The target was an SCO5918 family protein from Streptomycetaceae.

Target sequence: MRCVIAGVAFDLTKDGVVAAMKGVKAEPATGVYVIVGRGHYPVKQVGEVVTGQDRRDFTATEVARAMTRLGFTVRDAAAEAAARELTPLEAASAMLGTPMSA

Starting nanobody, numbered sequentially along the chain: EVQLLESGGGEVQPGGSLRLSCAASGFTFSTYRMSWYRQAPGKQREWVSTILKSGITGYAESVKGRFTISRDNAKNTLYLQMSSLRAEDTAVYYCAAVDEASVRLSIDHERAYDYWGQGTLVTVKP

Predicted starting complex, target first:
């Protein structure tokens, strides 16, 4: 699958990403991350390892889109942490996509 | 001593195909990032393609879909398969290498590479 990251076209496959991440220690995942095998890797780390580009030259969104297209699970650690802190009413409201009633 | 020796250049008709090779020695080939660059007469040297140690490949927009970079780690050899060649592909093609563990610059940044070959000339006849 051809993916454009940092203005460069890469030939990416799910197996190729798995191979590239083999042996890579995950950085702390405080934002958007990708699940690769057993590792939870920040999307910026995945982008850097997989493409060899400086992480300042691409966005988390570019990488997250590419990883989703390849079939990887992409999650947001900050959103997950925020959801765990909600009251039951607030959590139910967030799941339904409606603002809380006054 | 690190050596990169390109071969396979020559003359070809438009629409033709050519395969370049780069024989490498003096370093652990399988851990290195390998790239092709080219320089047409009167122009700056430009990035063509990179293959990472992982096998992931990237291409300049001008060659995407026509060129294929590959490597054979058992033979310490980098390849560039060129097809659908055009007059604008006429250039001296260079092999470039850097240890992926030590590089801090992006793949398409000429200064990222420590080692360079002498080049091989590809001429696409008008």
């Amino acid at each position: 699958m051809r993916c454009v990251i940092a203005g460069v076209a890469f030939d990416l496959t799910k197996d190729g990403v798995v191979a590239a991440m083999k042996g890579v220690k995950a950085e702390p995942a405080t934002g958007v991350y990708v699940i690769v095998g057993r590792g939870h890797y920040p999307v910026k780390q995945v982008g850097e390892v997989v493409t060899g580009q400086d992480r300042r030259d691409f966005t988390a969104t570019e990488v997250a889109r590419a990883m989703t297209r390849l079939g990887f699970t992409v999650r947001d650690a900050a959103a997950e942490a925020a959801a765990r802190e909600l009251t039951p009413l607030e959590a139910a409201s967030a799941m339904l996509g409606t603002p809380m009633s006054a | 001593e690190v050596q990169l020796l390109e071969s396979g250049g020559g003359e070809v008709q438009p629409g033709g195909s050519l395969r370049l090779s780069c024989a490498a020695s003096g370093f652990t080939f399988s851990t290195y990032r390998m790239s092709w660059y080219r320089q047409a007469p009167g122009k700056q040297r430009e990035w063509v393609s990179t293959i990472l140690k992982s096998g992931i490949t990237g291409y300049a927009e001008s060659v995407k879909g026509r060129f294929t970079i590959s490597r054979d780690n058992a033979k310490n050899t980098l390849y560039l398969q060129m097809s659908s060649l055009r007059a604008e592909d006429t250039a001296v093609y260079y092999c470039a290498a850097v240890d992926e563990a030590s590089v801090r610059l992006s793949i398409d940044h000429e200064r990222a590479y420590d080692y360079w070959g002498q080049g091989t000339l590809v001429t696409v006849k008008p």

All structures and binding outcomes described here were computed, and none was measured.

## Trial 1: L52I

With L52I in CDR2, the binder came out behind the starting design in the prediction. Leu52 had rested against the target's helical residue Thr51, whereas the isoleucine variant could not be placed reliably. Branching closer to the backbone may have suited this spot less well.

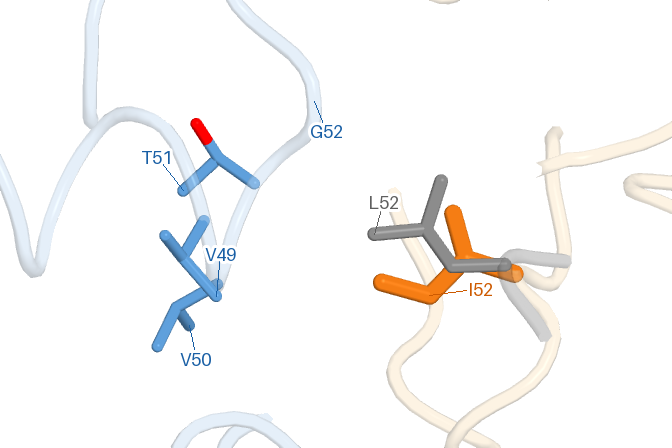
L52I is shown with the old side chain in gray, the new one in orange and target residues Val49, Val50, Thr51 and Gly52 in blue. The close-ups each come from a single predicted structure, whose polar contacts are dashed; some don't hold up in repeat predictions, and the text doesn't count them.

## Trial 2: D108N

The CDR3 substitution D108N increased predicted affinity and was carried forward. Aspartate and asparagine alike only grazed the target's Val8 and Gln53, but elsewhere the binder's Glu61 gained a salt bridge to target Arg2. That bridge or the removal of a negative charge may have helped; the local contacts offered no explanation.

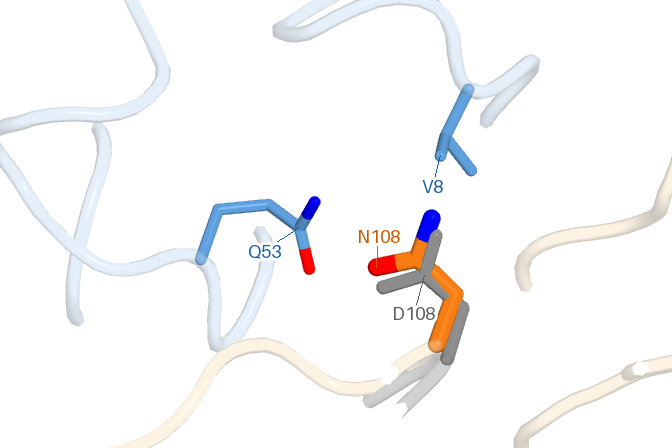
D108N is shown beside target residues Val8 and Gln53.

## Trial 3: I56M

I56M, in CDR2, underperformed the best design so far in silico. Methionine kept isoleucine's packing against the target's Leu12 and Val50 and also reached Gly16, while the binder's Glu61 lost its salt bridge. A compact, branched side chain probably fitted this hydrophobic patch better than a long, flexible one.

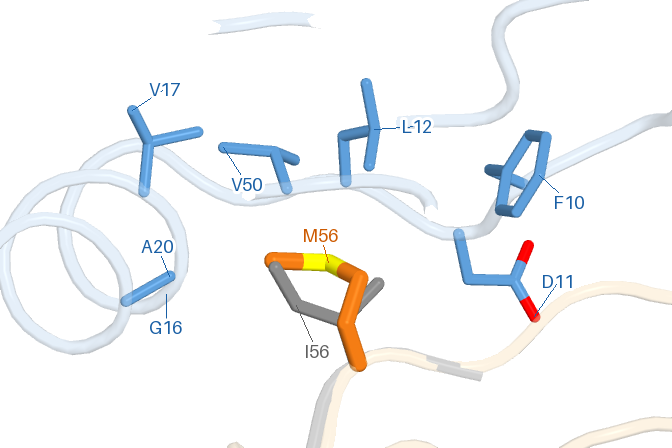
I56M is shown among target residues including Leu12, Gly16 and Val50.

## Trial 4: S106Q

After S106Q in CDR3, computed binding went down sharply. In the best design so far, Ser106 lay against the target's Gln53 and hydrogen-bonded to Asp57 and the backbone of Asp54. The glutamine variant had no dependable bound structure. Glutamine can also form hydrogen bonds, but its longer side chain may have overshot these partners.

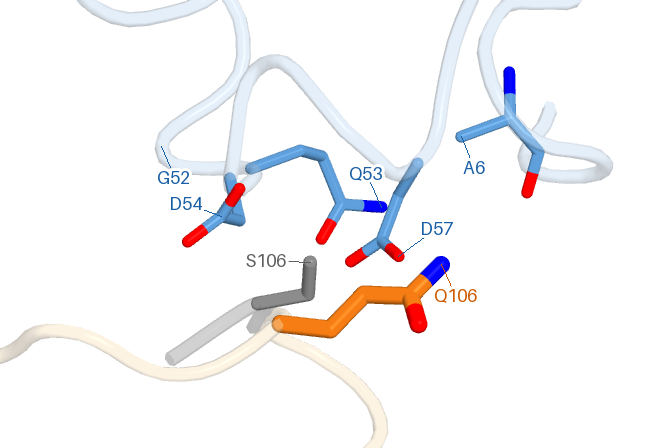
S106Q is shown near target residues including Gln53, Asp54 and Asp57.

## Trial 5: G58L

G58L in CDR2 left the binder far behind in the prediction. Gly58 had only brushed Ala9 and Phe10 on a target strand, and with leucine the binder's position became uncertain. The neighboring binder residues Thr57 and Tyr59 had made backbone hydrogen bonds to that strand, so the chains probably ran too close to admit a bulky side chain.

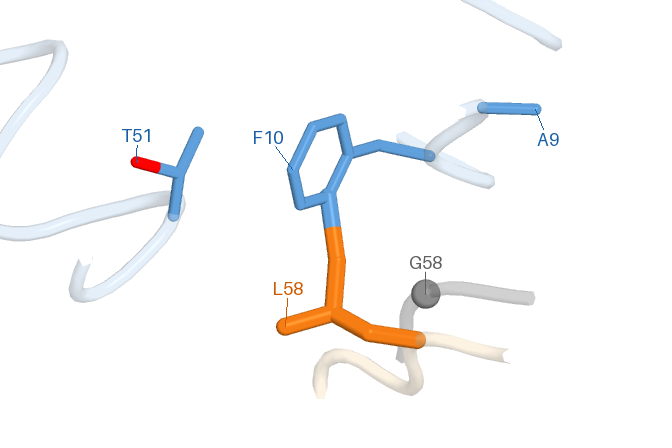
G58L is shown with target residues Ala9, Phe10 and Thr51.

## Trial 6: S106N

S106N in CDR3 outperformed the best design so far in silico and was kept alongside D108N. Like serine, asparagine sat against the target's Gln53 and hydrogen-bonded to Asp57 and the Asp54 backbone. Its amide, on a shorter arm than glutamine's, may have met these partners with better geometry. The salt bridge from binder Glu61 to target Arg2 disappeared, suggesting that it was dispensable.

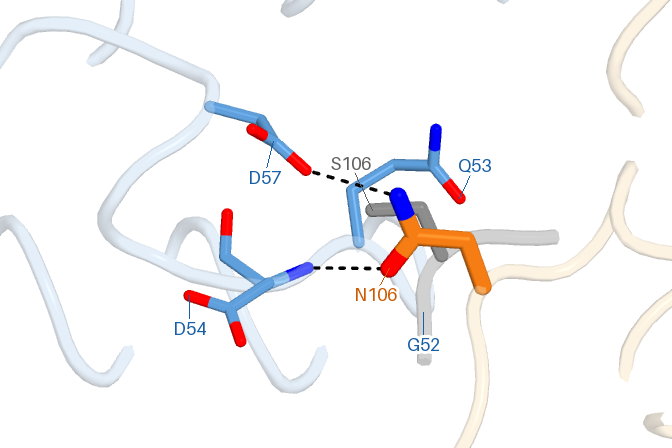
S106N is shown with target residues Gly52, Gln53, Asp54 and Asp57.

## Trial 7: I107L

With I107L in CDR3, predicted affinity decreased greatly. Ile107 had nestled against the target's Phe10 and Gly52, while its backbone hydrogen-bonded to Gln53. No trustworthy arrangement emerged for the leucine variant. Since both side chains are hydrophobic and equal in size, the site appeared to depend on isoleucine's shape or the backbone conformation it favors.

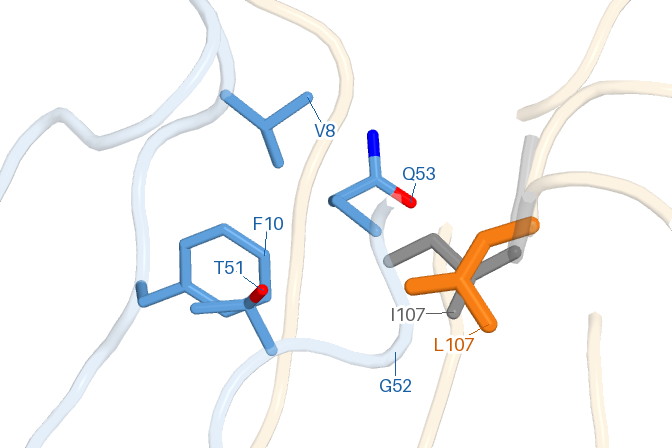
The I107L variant is laid onto the earlier design's pose, with target residues including Phe10, Gly52 and Gln53.

## Trial 8: T57A and L105G

When T57A in CDR2 was paired with L105G in CDR3, computed binding went up, and both joined the best design so far. Thr57 had shared a backbone hydrogen bond with the target's Asp11, whereas Ala57 merely skimmed Ala9, Phe10 and Asp11. Position 105 stayed in marginal contact with target Gly52.

These contacts did not explain the gain. Glycine may have let CDR3 settle more comfortably, but neither substitution was tested alone.

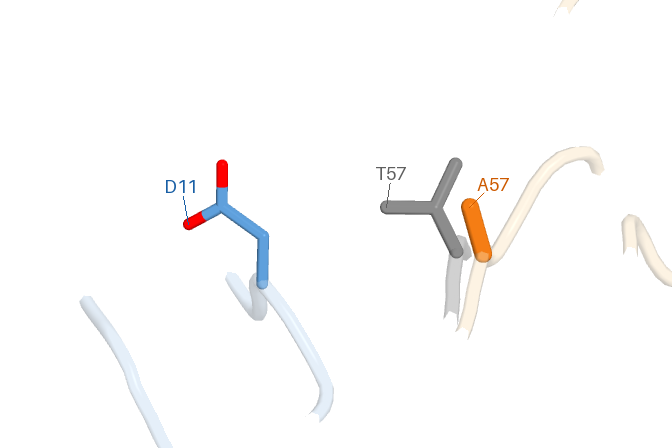
T57A is shown beside target residue Asp11.

## Trial 9: N106S and N108R

The CDR3 pair N106S and N108R underperformed by a wide margin in silico. Arg108 made closer contact than asparagine had, leaning on the target's Val8 and hydrogen-bonding to the Ala6 backbone. However, Ser106 lacked the hydrogen bonds to target Asp54 and Asp57, and binder Ile107 lost its backbone bond to target Gln53.

Serine had supported those bonds in earlier designs, so arginine may have pulled the loop out of position, although its effect was not isolated.

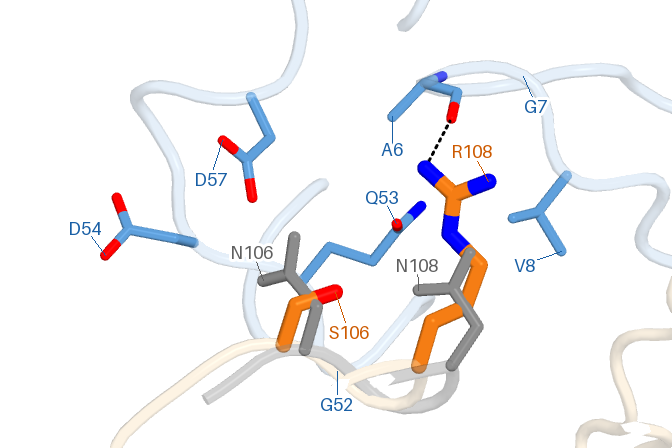
N106S and N108R are shown with target residues including Ala6, Val8, Gln53, Asp54 and Asp57.

## Trial 10: K53R and N106I

Combining K53R in CDR2 with N106I in CDR3 brought a large decrease in predicted affinity. The binder's Lys53 had made no consistent contact with the target, and the variant could not be positioned with confidence. Isoleucine's side chain cannot reproduce asparagine's hydrogen bonds to target Asp54 and Asp57, which was a plausible cause, though K53R may also have contributed.

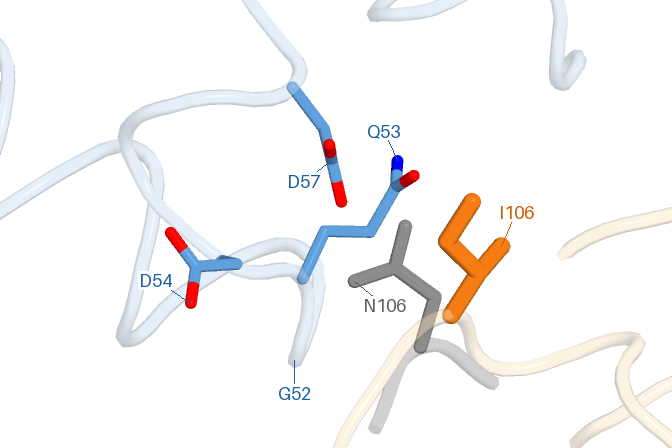
N106I is shown with target residues Gly52, Gln53, Asp54 and Asp57.

## Trial 11: Y59I and I107N

The variant carrying Y59I in CDR2 and I107N in CDR3 came out far behind in the prediction, and its placement was unreliable. Tyr59 had paired backbone to backbone with the target's Ala9, while Ile107 had pressed against target Phe10, Gly52 and Gln53. Polar asparagine was probably a poor partner for the phenylalanine ring, and isoleucine at 59 may have disturbed the backbone pairing. The effects could not be separated.

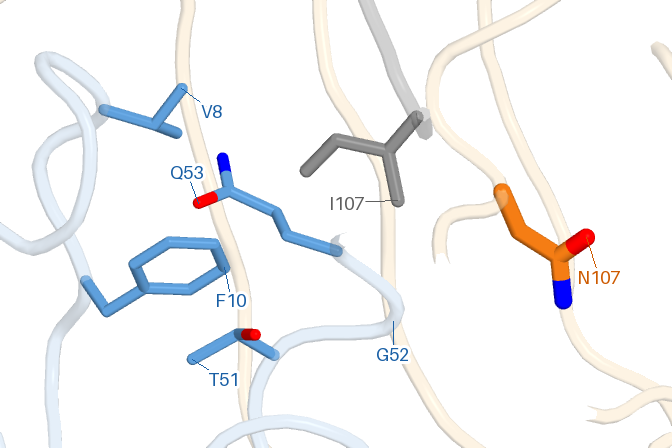
I107N is shown among target residues including Phe10, Gly52 and Gln53.

## Trial 12: S102T

S102T in CDR3 left computed binding essentially unchanged and was not retained. Neither serine nor threonine held a steady contact with the target, so the added methyl group presumably had little to act on.

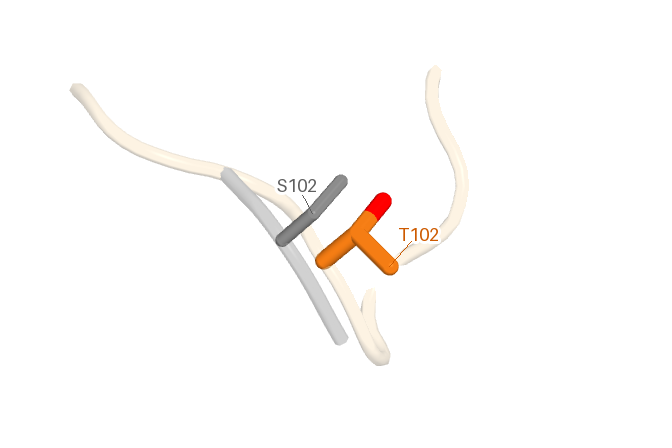
S102T is shown with no target residue near enough to be drawn.

## Trial 13: I56M

I56M was tried again, on a design that now also carried S106N, T57A and L105G, and predicted affinity decreased steeply. Methionine preserved the contacts with the target's Leu12 and Val50 and added Gly16 and Val17. As in trial 3, a wider reach did not help, perhaps because the longer chain crowded the helix around Gly16. The contacts did not reveal why the penalty was larger here.

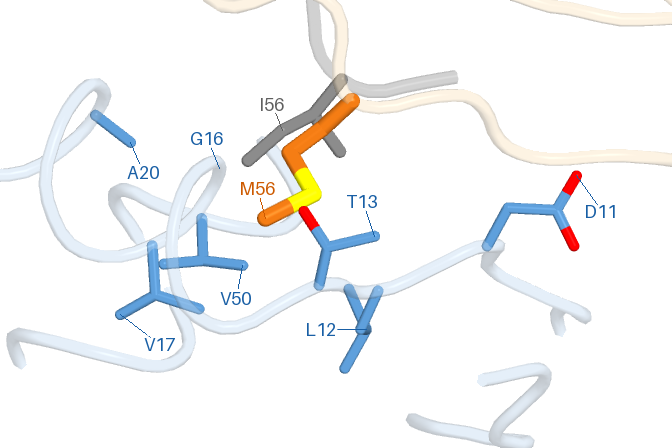
I56M is shown with target residues including Leu12, Gly16, Val17 and Val50.

## Trial 14: N106L

N106L in CDR3 sent computed binding far down. Leucine lay against the target's Asp57 but gave up asparagine's packing with Gln53 and its hydrogen bonds to Asp54 and Asp57. Because leucine resembles asparagine in outline, the result suggested that this acidic site needed polar groups as well as a suitable size.

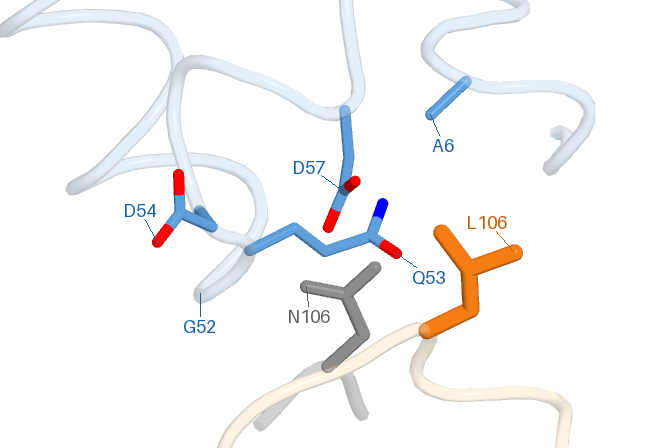
N106L is shown near target residues including Gln53, Asp54 and Asp57.

## Trial 15: L52S and N106R

Together, L52S in CDR2 and N106R in CDR3 heavily underperformed the best design so far in silico. No reliable complex was obtained. Serine may have been too small to replace leucine against the target's Thr51. Arginine, although opposite in charge to target Asp54 and Asp57, may have been too long to take over asparagine's hydrogen bonds. Either substitution or both could have caused the loss.

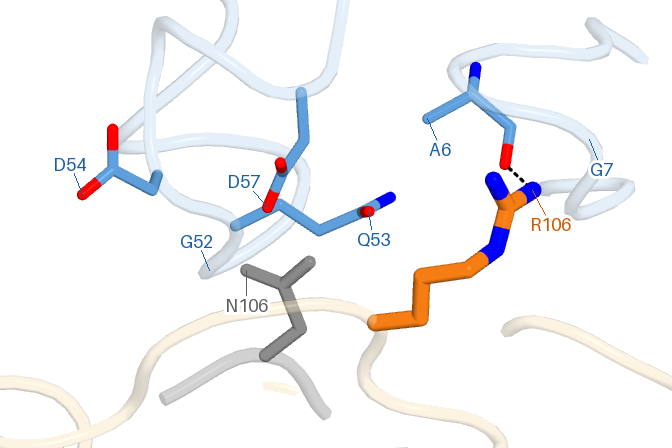
N106R is shown among target residues including Gln53, Asp54 and Asp57.

## Trial 16: G58V

With G58V in CDR2, predicted affinity decreased sharply. Gly58 had made only glancing contact with the target's Val8, Ala9 and Phe10, and the valine variant's position remained unresolved. That valine fared like the larger leucine supported the idea that there was little room beside this strand.

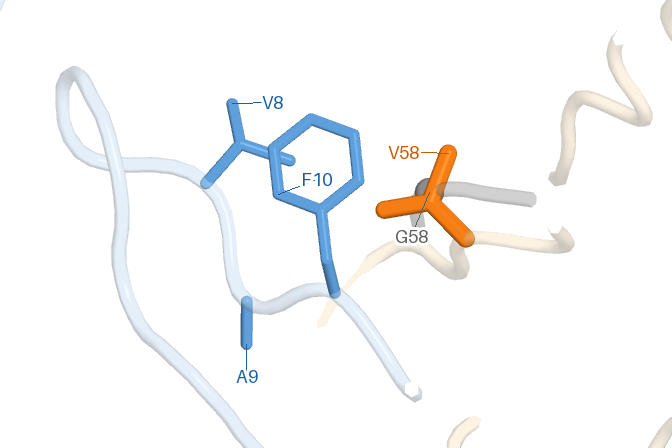
G58V is shown with target residues Val8, Ala9 and Phe10.

## Trial 17: A57I

A57I in CDR2 came out about level with the best design so far in the prediction, and alanine stayed. With isoleucine, the backbone hydrogen bond to the target's Asp11 returned, and binder Asn108 gained a hydrogen bond to target Gln53. Meanwhile, the binder's Lys64 and Ile107 lost their packing against target Ala9 and Gln53, respectively. These gains and losses may have offset each other.

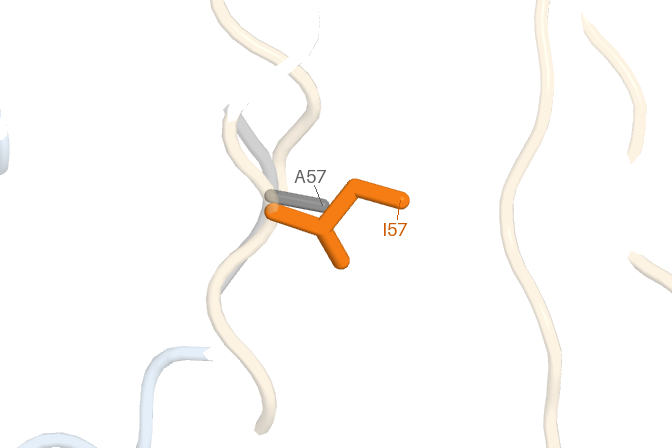
A57I is shown without target residues, none being close enough to draw.

## Trial 18: L52P

After L52P in CDR2, computed binding went down by a large margin. Proline still met the target's Thr51, as leucine had, but the surrounding contacts shifted. Binder Ser54 left target Ala20 to lie against Val50 and hydrogen-bond to its backbone, and binder Ile56 picked up target Phe10. The binder's Lys64 and Asn106 lost their packing against target Ala9 and Gln53, respectively. Proline's constrained backbone may have reshaped CDR2 at the expense of the wider interface.

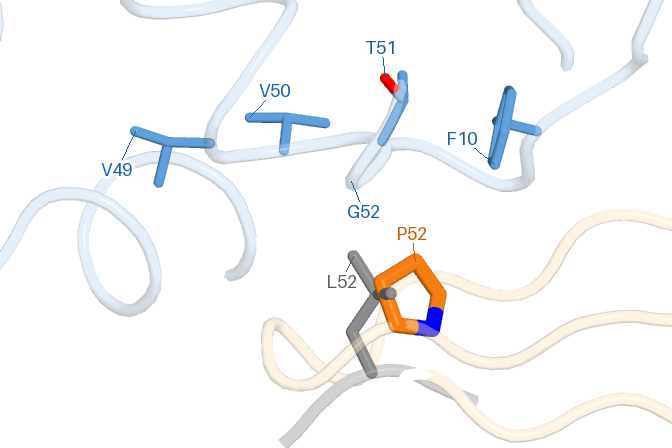
L52P is shown with target residues Phe10, Val49, Val50, Thr51 and Gly52.

## The final design and the target's preferences

The best design overall came from trial 8 and carried T57A, L105G, S106N and D108N. It came out far ahead of the starting nanobody in the prediction, with a confidently modelled interface.

Final sequence: EVQLLESGGGEVQPGGSLRLSCAASGFTFSTYRMSWYRQAPGKQREWVSTILKSGIAGYAESVKGRFTISRDNAKNTLYLQMSSLRAEDTAVYYCAAVDEASVRGNINHERAYDYWGQGTLVTVKP

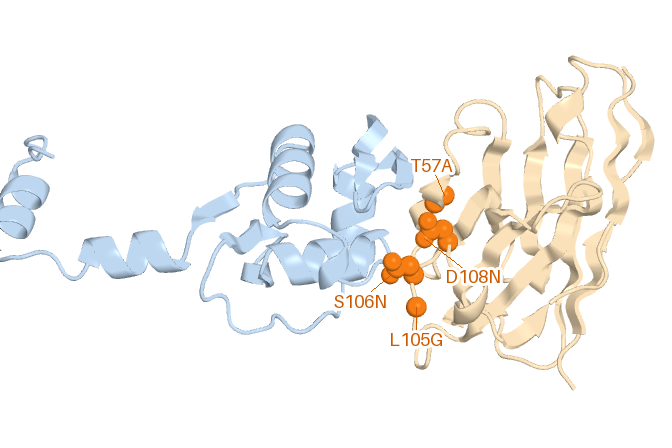
The whole final complex is shown with the target in pale blue, the binder in pale orange and the side chains that differ from the start as orange spheres.

In CDR3, the predictions favored a short, polar side chain at 106, with asparagine ahead of serine, to hydrogen-bond to the target's Asp57 and Asp54 backbone. Beside it they favored isoleucine at 107, fitted against target Phe10, Gly52 and Gln53. Asparagine was preferred to aspartate at 108, while Ala57 and Gly105 showed their benefit only as a pair.

In CDR2, they favored leucine at 52 against target Thr51, isoleucine at 56 against target Leu12 and Val50, and glycine at 58, next to the backbone bond between Tyr59 and target Ala9. The binder's Trp47, Ser54 and Lys64 completed the interface against target Val8, Ala20, and Arg2 with Ala9, respectively, but were never varied. Isoleucine at 57 and threonine at 102 made little predicted difference.

The predictions argued against long or nonpolar side chains at binder position 106, added bulk at 58, methionine at 56 and proline at 52. Even exchanging leucine and isoleucine at 52 or 107 lowered predicted affinity, so this target appeared to want a precise side-chain shape at its hydrophobic contacts.